How can a small protein match a surface where exposed hydrophobic side chains lie beside clustered histidines and charges of both signs? That is the problem posed by this site on the damage-inducible protein DinB from Desulfovibrionales.

The target sequence is: MTPTFATQARANAWANELLYAELTKLSPEQFAQPFGVNFGSILGLANHTILADQAWLQRLSGEGQPVTPDTFAAATDFAALRMMREAEDARIVAFADNLDPARLGEVLHYANLKGEPRSEPFALCLAHFFNHQTFHRGQMHALLGVLGFSPPDLDLIFYLAAQRASAS

The starting design, a helical minibinder of 66 residues, is: SAIDEIMELMDEGFRSNSKRAAALIAFFALFAEENGIGPGSELDEDDEAEVRKYIAAMKEELERLR

Backbone model:
């Protein structure tokens, strides 16, 4: 296990905690407000990131069952979204803490949503996993700005600064 | 187009407060990402068939809610 992945998992959880604290300020109408983005709304982005995390974590760990439209308990309100985000972040931290470093040299085999087999370097799938979270978190952060809010900085370097302050 | 149609249904689906509609939207979004599909994309036959399945499922759910 390298410190980088454990740090990334905790930084992801920290950033989501800060983002979701800002999301509490939105009305239900603002949550569902359509924007000209692929996922419609902040509510859409939030469900997408949780679903994607569940799907990738299952693929990366090899444990549990693939998520399906019938099994994904999508959220329609903020309280449900926050609970699901917190639970998923806890699972991601546990996965990263228990990750065998030997996996980084392996090929990950999985089926995509169409059932087609895929083979990709495990290390690149893991990198995509964290990159995908950061990308869509940035979209939600920007949309908060469009809606007139001033969300805090969520970049990894701010997490590192916060951790140093707590340690002193 | 199929992309335009599903995008309209997503907006309607979010406003419906249906958990099933929200799940279909989340799955469509993940499918679209895995296949490089976005607004204005040209779809091959296999991708269009899959998008049409999401359209049909969403229409069915929205009708059930009326």

All structures and binding effects here come from computation, not measurement. Each round makes one mutation in the current lead, the best binder so far, and is judged against it.

## Round 1: M7R

Binder M7, in helix 1, grazes target N38. Is this binder improved by M7R?

Result: It appears not; predicted binding worsens sharply. The variant cannot be placed reliably on the target, and so faint an original contact does not explain the loss. M7 stays.

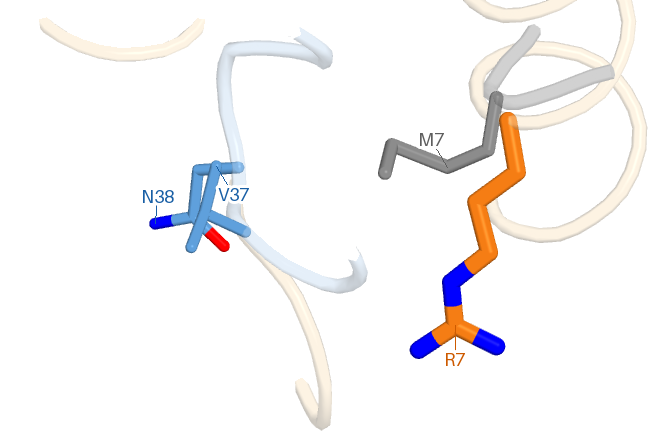
M7R overlaid on the earlier pose, with the old side chain gray, the new one orange, and target V37 and N38 blue. Throughout, dashed lines are the polar contacts of just the one model drawn; some don't hold up in repeat predictions, and the text doesn't count them.

## Round 2: E34M

Binder E34, in helix 2, forms a salt bridge with target R59 and rests against target L113, hydrogen-bonding to its backbone. After E34M, how well does this binder bind?

Result: Probably far less well than before. No dependable bound structure emerges, plausibly because methionine can supply neither polar interaction. E34 stays.

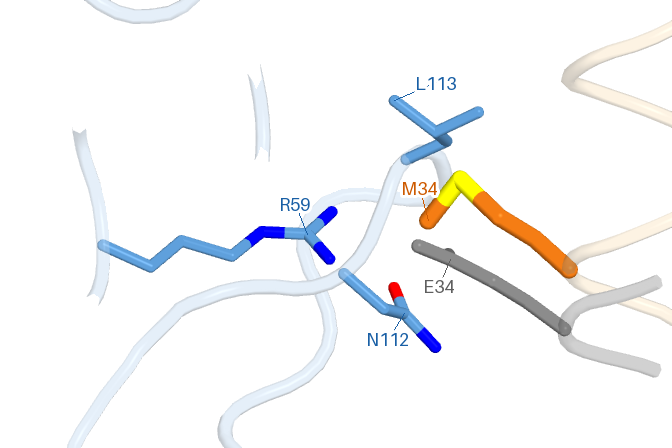
E34M overlaid on the earlier pose, beside target R59, N112 and L113.

## Round 3: K19G

Binder K19, in helix 2, leans on target T76. True or false: K19G strengthens binding to the target?

Result: False; predicted binding is essentially unchanged. Glycine only brushes target A74 and T76, suggesting that the lysine contact matters little. The current lead keeps K19.

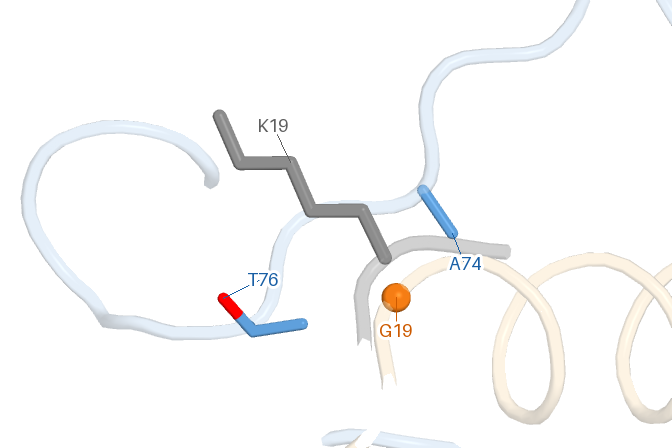
K19G beside target A74 and T76.

## Round 4: A22L

Binder A22, in helix 2, scarcely reaches target loop residues A74, A75 and T76. How does A22L alter the way the binder recognises the target?

Result: Predicted recognition improves. Leucine settles against target T76, although binder A26 loses contact with target F72. The larger hydrophobic side chain probably fills space that alanine leaves empty. A22L joins the current lead.

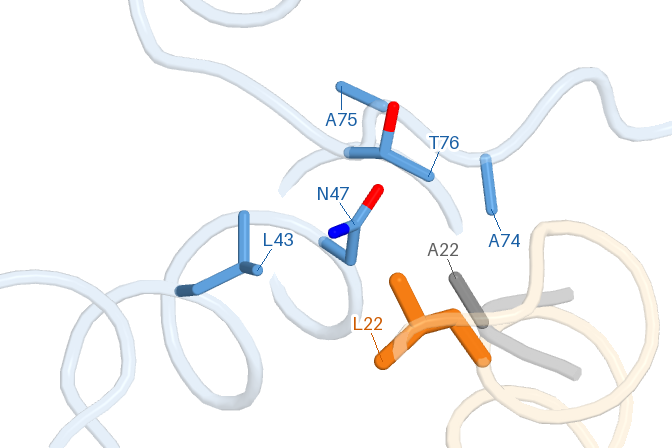
A22L among target L43, N47, A74, A75 and T76.

## Round 5: F14Y

Binder F14, in helix 1, lies against target A32, G40 and S41. Is this binder improved by F14Y?

Result: It appears not; predicted binding hardly changes. Tyrosine contacts target F39 and G40 and hydrogen-bonds to their backbone, perhaps merely offsetting the packing it gives up. F14 stays.

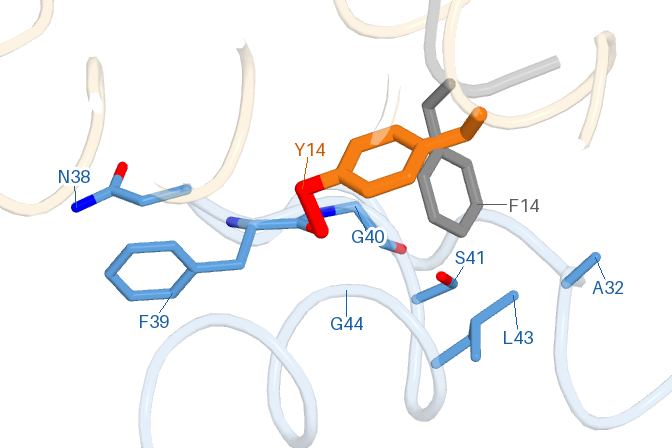
F14Y near target A32, F39, G40 and S41.

## Round 6: E33Y

Binder E33, in helix 2, hydrogen-bonds to target H48, H132 and H136. After E33Y, how well does this binder bind?

Result: Probably far less well than before. The bound arrangement becomes uncertain. A bulky, neutral ring likely cannot replace a carboxylate among these histidines, and E33 stays.

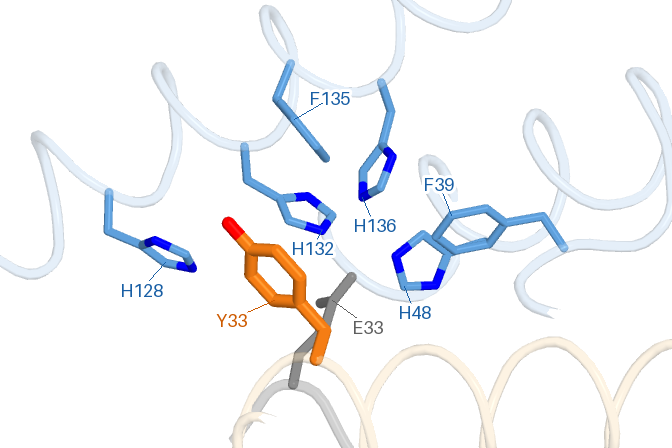
E33Y with target H48, H132, H136 and their neighbours.

## Round 7: E33D

Binder E33 still links target H48, H132 and H136. True or false: E33D strengthens binding to the target?

Result: False; predicted binding gets weaker. Aspartate keeps the charge and the bonds to target H48 and H132 but misses H136. It is one carbon shorter, so reach seems to matter alongside charge. E33 stays.

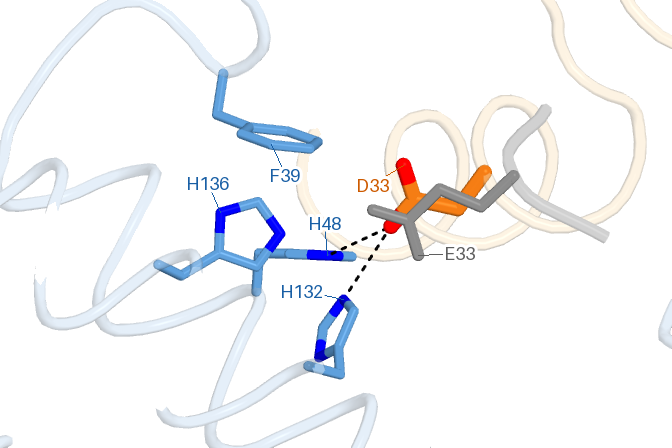
E33D with target F39, H48, H132 and H136.

## Round 8: A29M

Binder A29, in helix 2, sits against target F39 and H48. How does A29M alter recognition of the target?

Result: Modelled recognition improves. Methionine lies against target H48, which gains a backbone hydrogen bond with binder A26. Binder M7 and D11 also meet target V37 and P34, respectively. The flexible, nonpolar chain may seat both helices more snugly. A29M is carried forward with A22L.

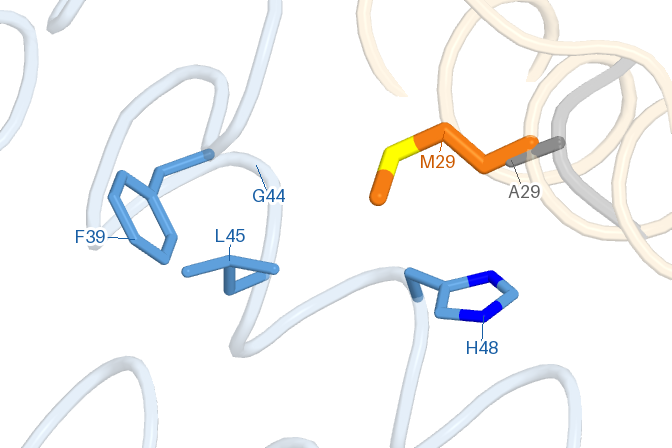
A29M beside target F39, G44, L45 and H48.

## Round 9: F27D

Binder F27, in helix 2, nestles among target L51, V67, T68, P69, F72 and L113. Is this binder improved by F27D?

Result: It appears so; predicted binding strengthens. Aspartate retains only target P69, and binder M7 and P39 lose target V37, but binder L30 gains packing against target L51 and A52. Removing the ring may let the helix settle better; nothing shows that the charge itself helps. F27D joins the current lead.

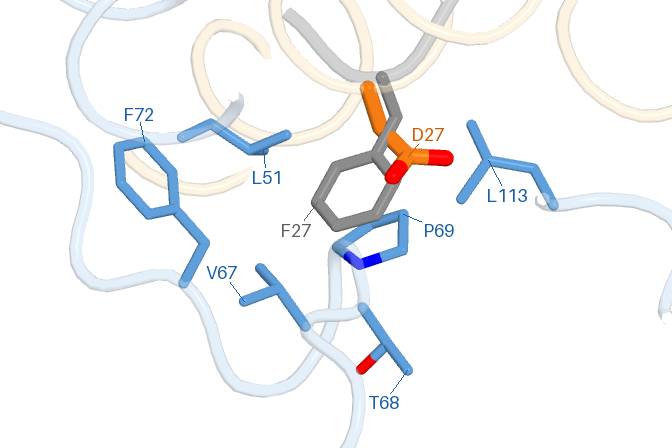
F27D among target L51, V67, T68, P69, F72 and L113.

## Round 10: F31Y

Binder F31, in helix 2, rests on target K114. After F31Y, how well does this binder bind?

Result: Probably about as well as before. Tyrosine touches target L113 as well as K114, while binder E50 loses its contact with that lysine. Either aromatic ring seems adequate, and F31 stays.

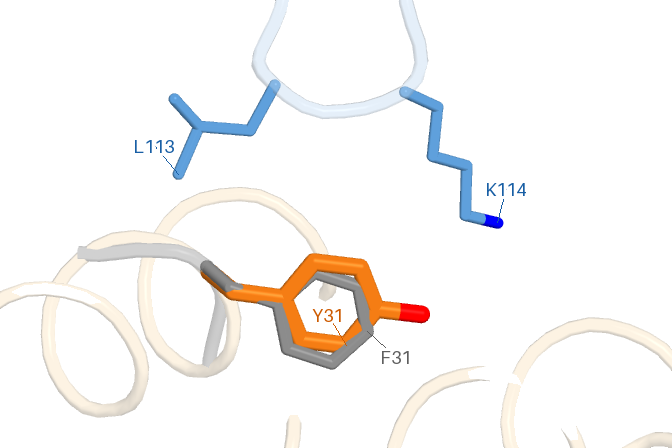
F31Y beside target L113 and K114.

## Round 11: M29G

Binder M29 presses against target H48. True or false: M29G strengthens binding to the target?

Result: False; computed binding weakens. Glycine only skims target F39 and H48. Binder I25 gains target F39, but binder D11 and F14 lose target P34 and G44, and binder D46 nears the like-charged target E116. Lost bulk and glycine's poor helix propensity may both contribute. M29 stays.

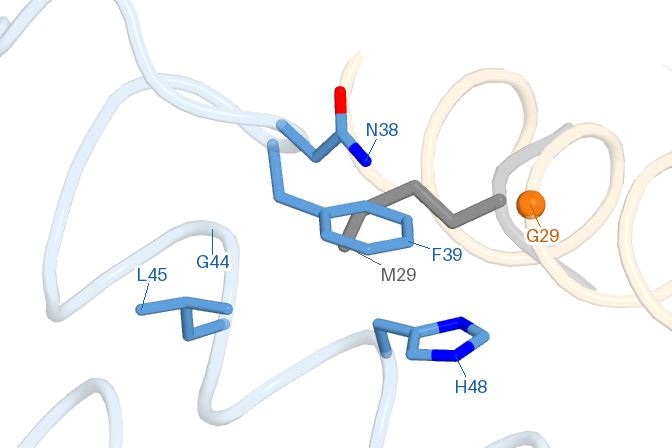
M29G near target N38, F39, G44, L45 and H48.

## Round 12: E50Q

Binder E50, in helix 3, touches target K114 without forming a salt bridge. How does E50Q alter recognition of the target?

Result: Predicted recognition is essentially unchanged. Glutamine makes no lasting target contact, suggesting that this position contributes little. E50 stays.

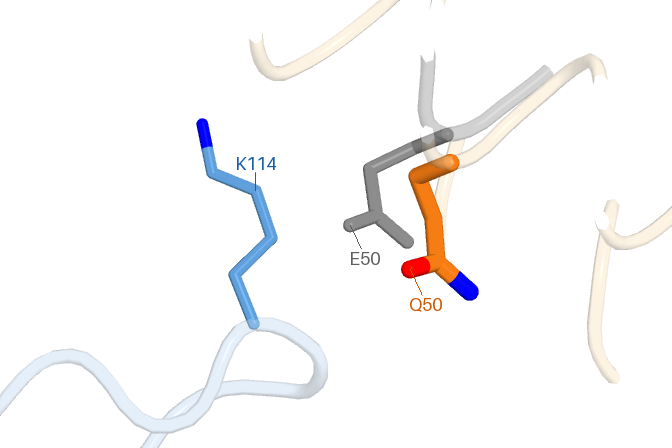
E50Q with target K114.

## Round 13: L22I

In the current lead, binder L22 contacts target L43 and T76. Is this binder improved by L22I?

Result: It appears not; predicted binding stays level. Isoleucine meets target L43, N47 and A74, and binder N17 gains a hydrogen bond to target T76. The two isomers probably fill this space comparably well. L22 stays.

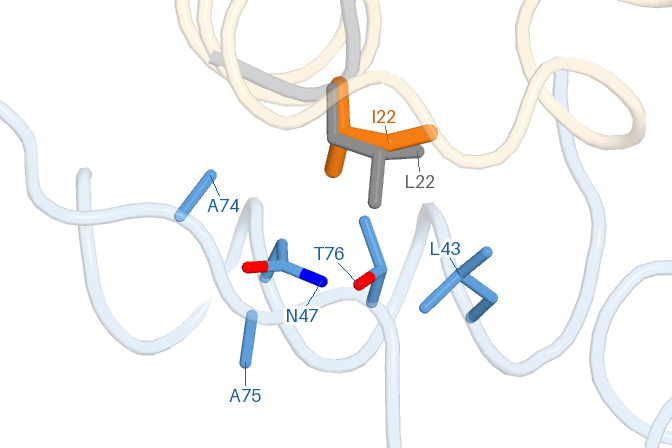
L22I among target L43, N47, A74, A75 and T76.

## Round 14: M29N

Binder M29 offers target H48 a nonpolar surface. After M29N, how well does this binder bind?

Result: Probably far less well than before. Asparagine still contacts target H48, and F39 too, so contacts alone do not explain the drop. Burying a polar amide without hydrogen-bond partners may be costly, and asparagine also suits helices poorly. M29 stays.

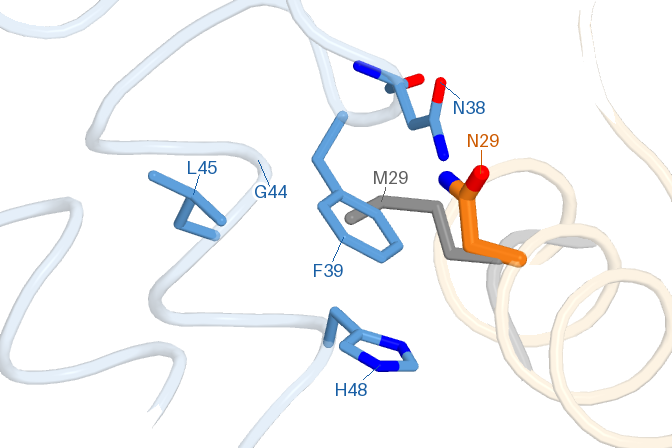
M29N near target N38, F39, G44, L45 and H48.

## Round 15: M7Y

Binder M7 now lies against target F39. True or false: M7Y strengthens binding to the target?

Result: False; predicted binding gets weaker. Tyrosine loses target F39 and only grazes N38. Its rigid ring probably fits this loop less readily than flexible, nonpolar methionine. M7 stays.

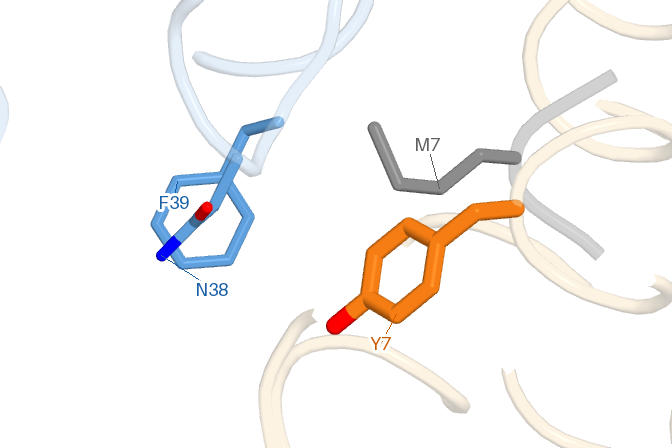
M7Y beside target N38 and F39.

## Round 16: E34T

Binder E34 pairs with target R59 and hydrogen-bonds to the backbone of target L113. How does E34T alter recognition of the target?

Result: Predicted recognition worsens. Threonine holds no persistent target contact, while binder L30 and E50 lose target L51 and K114, respectively. As with methionine, the missing carboxylate is the likely cause. E34 stays.

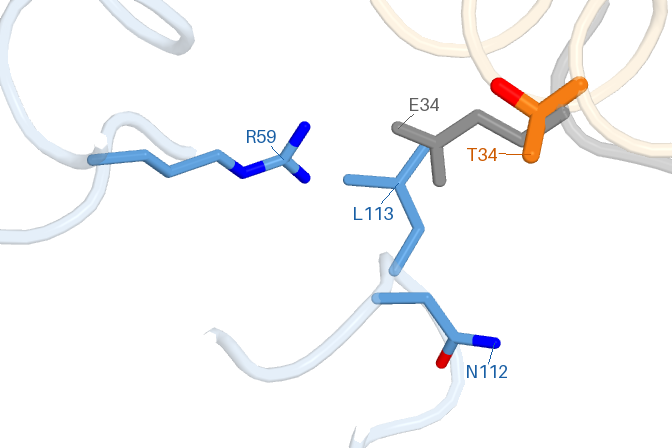
E34T with target R59, N112 and L113.

## What does this target want?

The best design overall carries A22L+F27D+A29M. It is predicted to bind far better than the start, and its interface is modelled with confidence.

Its sequence is: SAIDEIMELMDEGFRSNSKRALALIADFMLFAEENGIGPGSELDEDDEAEVRKYIAAMKEELERLR

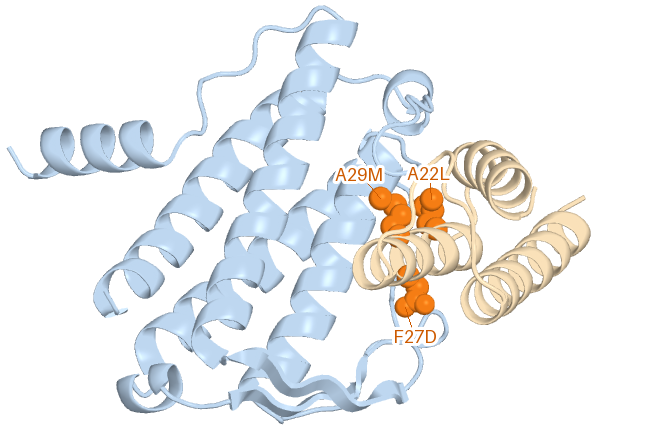
The whole final complex, with the target pale blue, the binder pale orange and the side chains changed by A22L+F27D+A29M as orange spheres.

The predictions favor an interface built on binder helix 2 and anchored by two glutamates. Binder E33 reaches target H48, H132 and H136, while binder E34 engages target R59 and the L113 backbone.

Beside these anchors, they favor nonpolar side chains: methionine at binder position 29 against target H48, leucine or isoleucine at 22 near target L43, and methionine at 7 against target F39. Aspartate outperforms phenylalanine at binder position 27, possibly by letting binder L30 reach target L51 and A52, so a side chain with many contacts is not necessarily the better choice. Binder positions 14 and 31 accept phenylalanine or tyrosine, and 19 and 50 tolerate the substitutions tried.

The predictions argue against shortening or replacing either anchoring glutamate, against glycine or asparagine at binder position 29, and against arginine or tyrosine at binder position 7.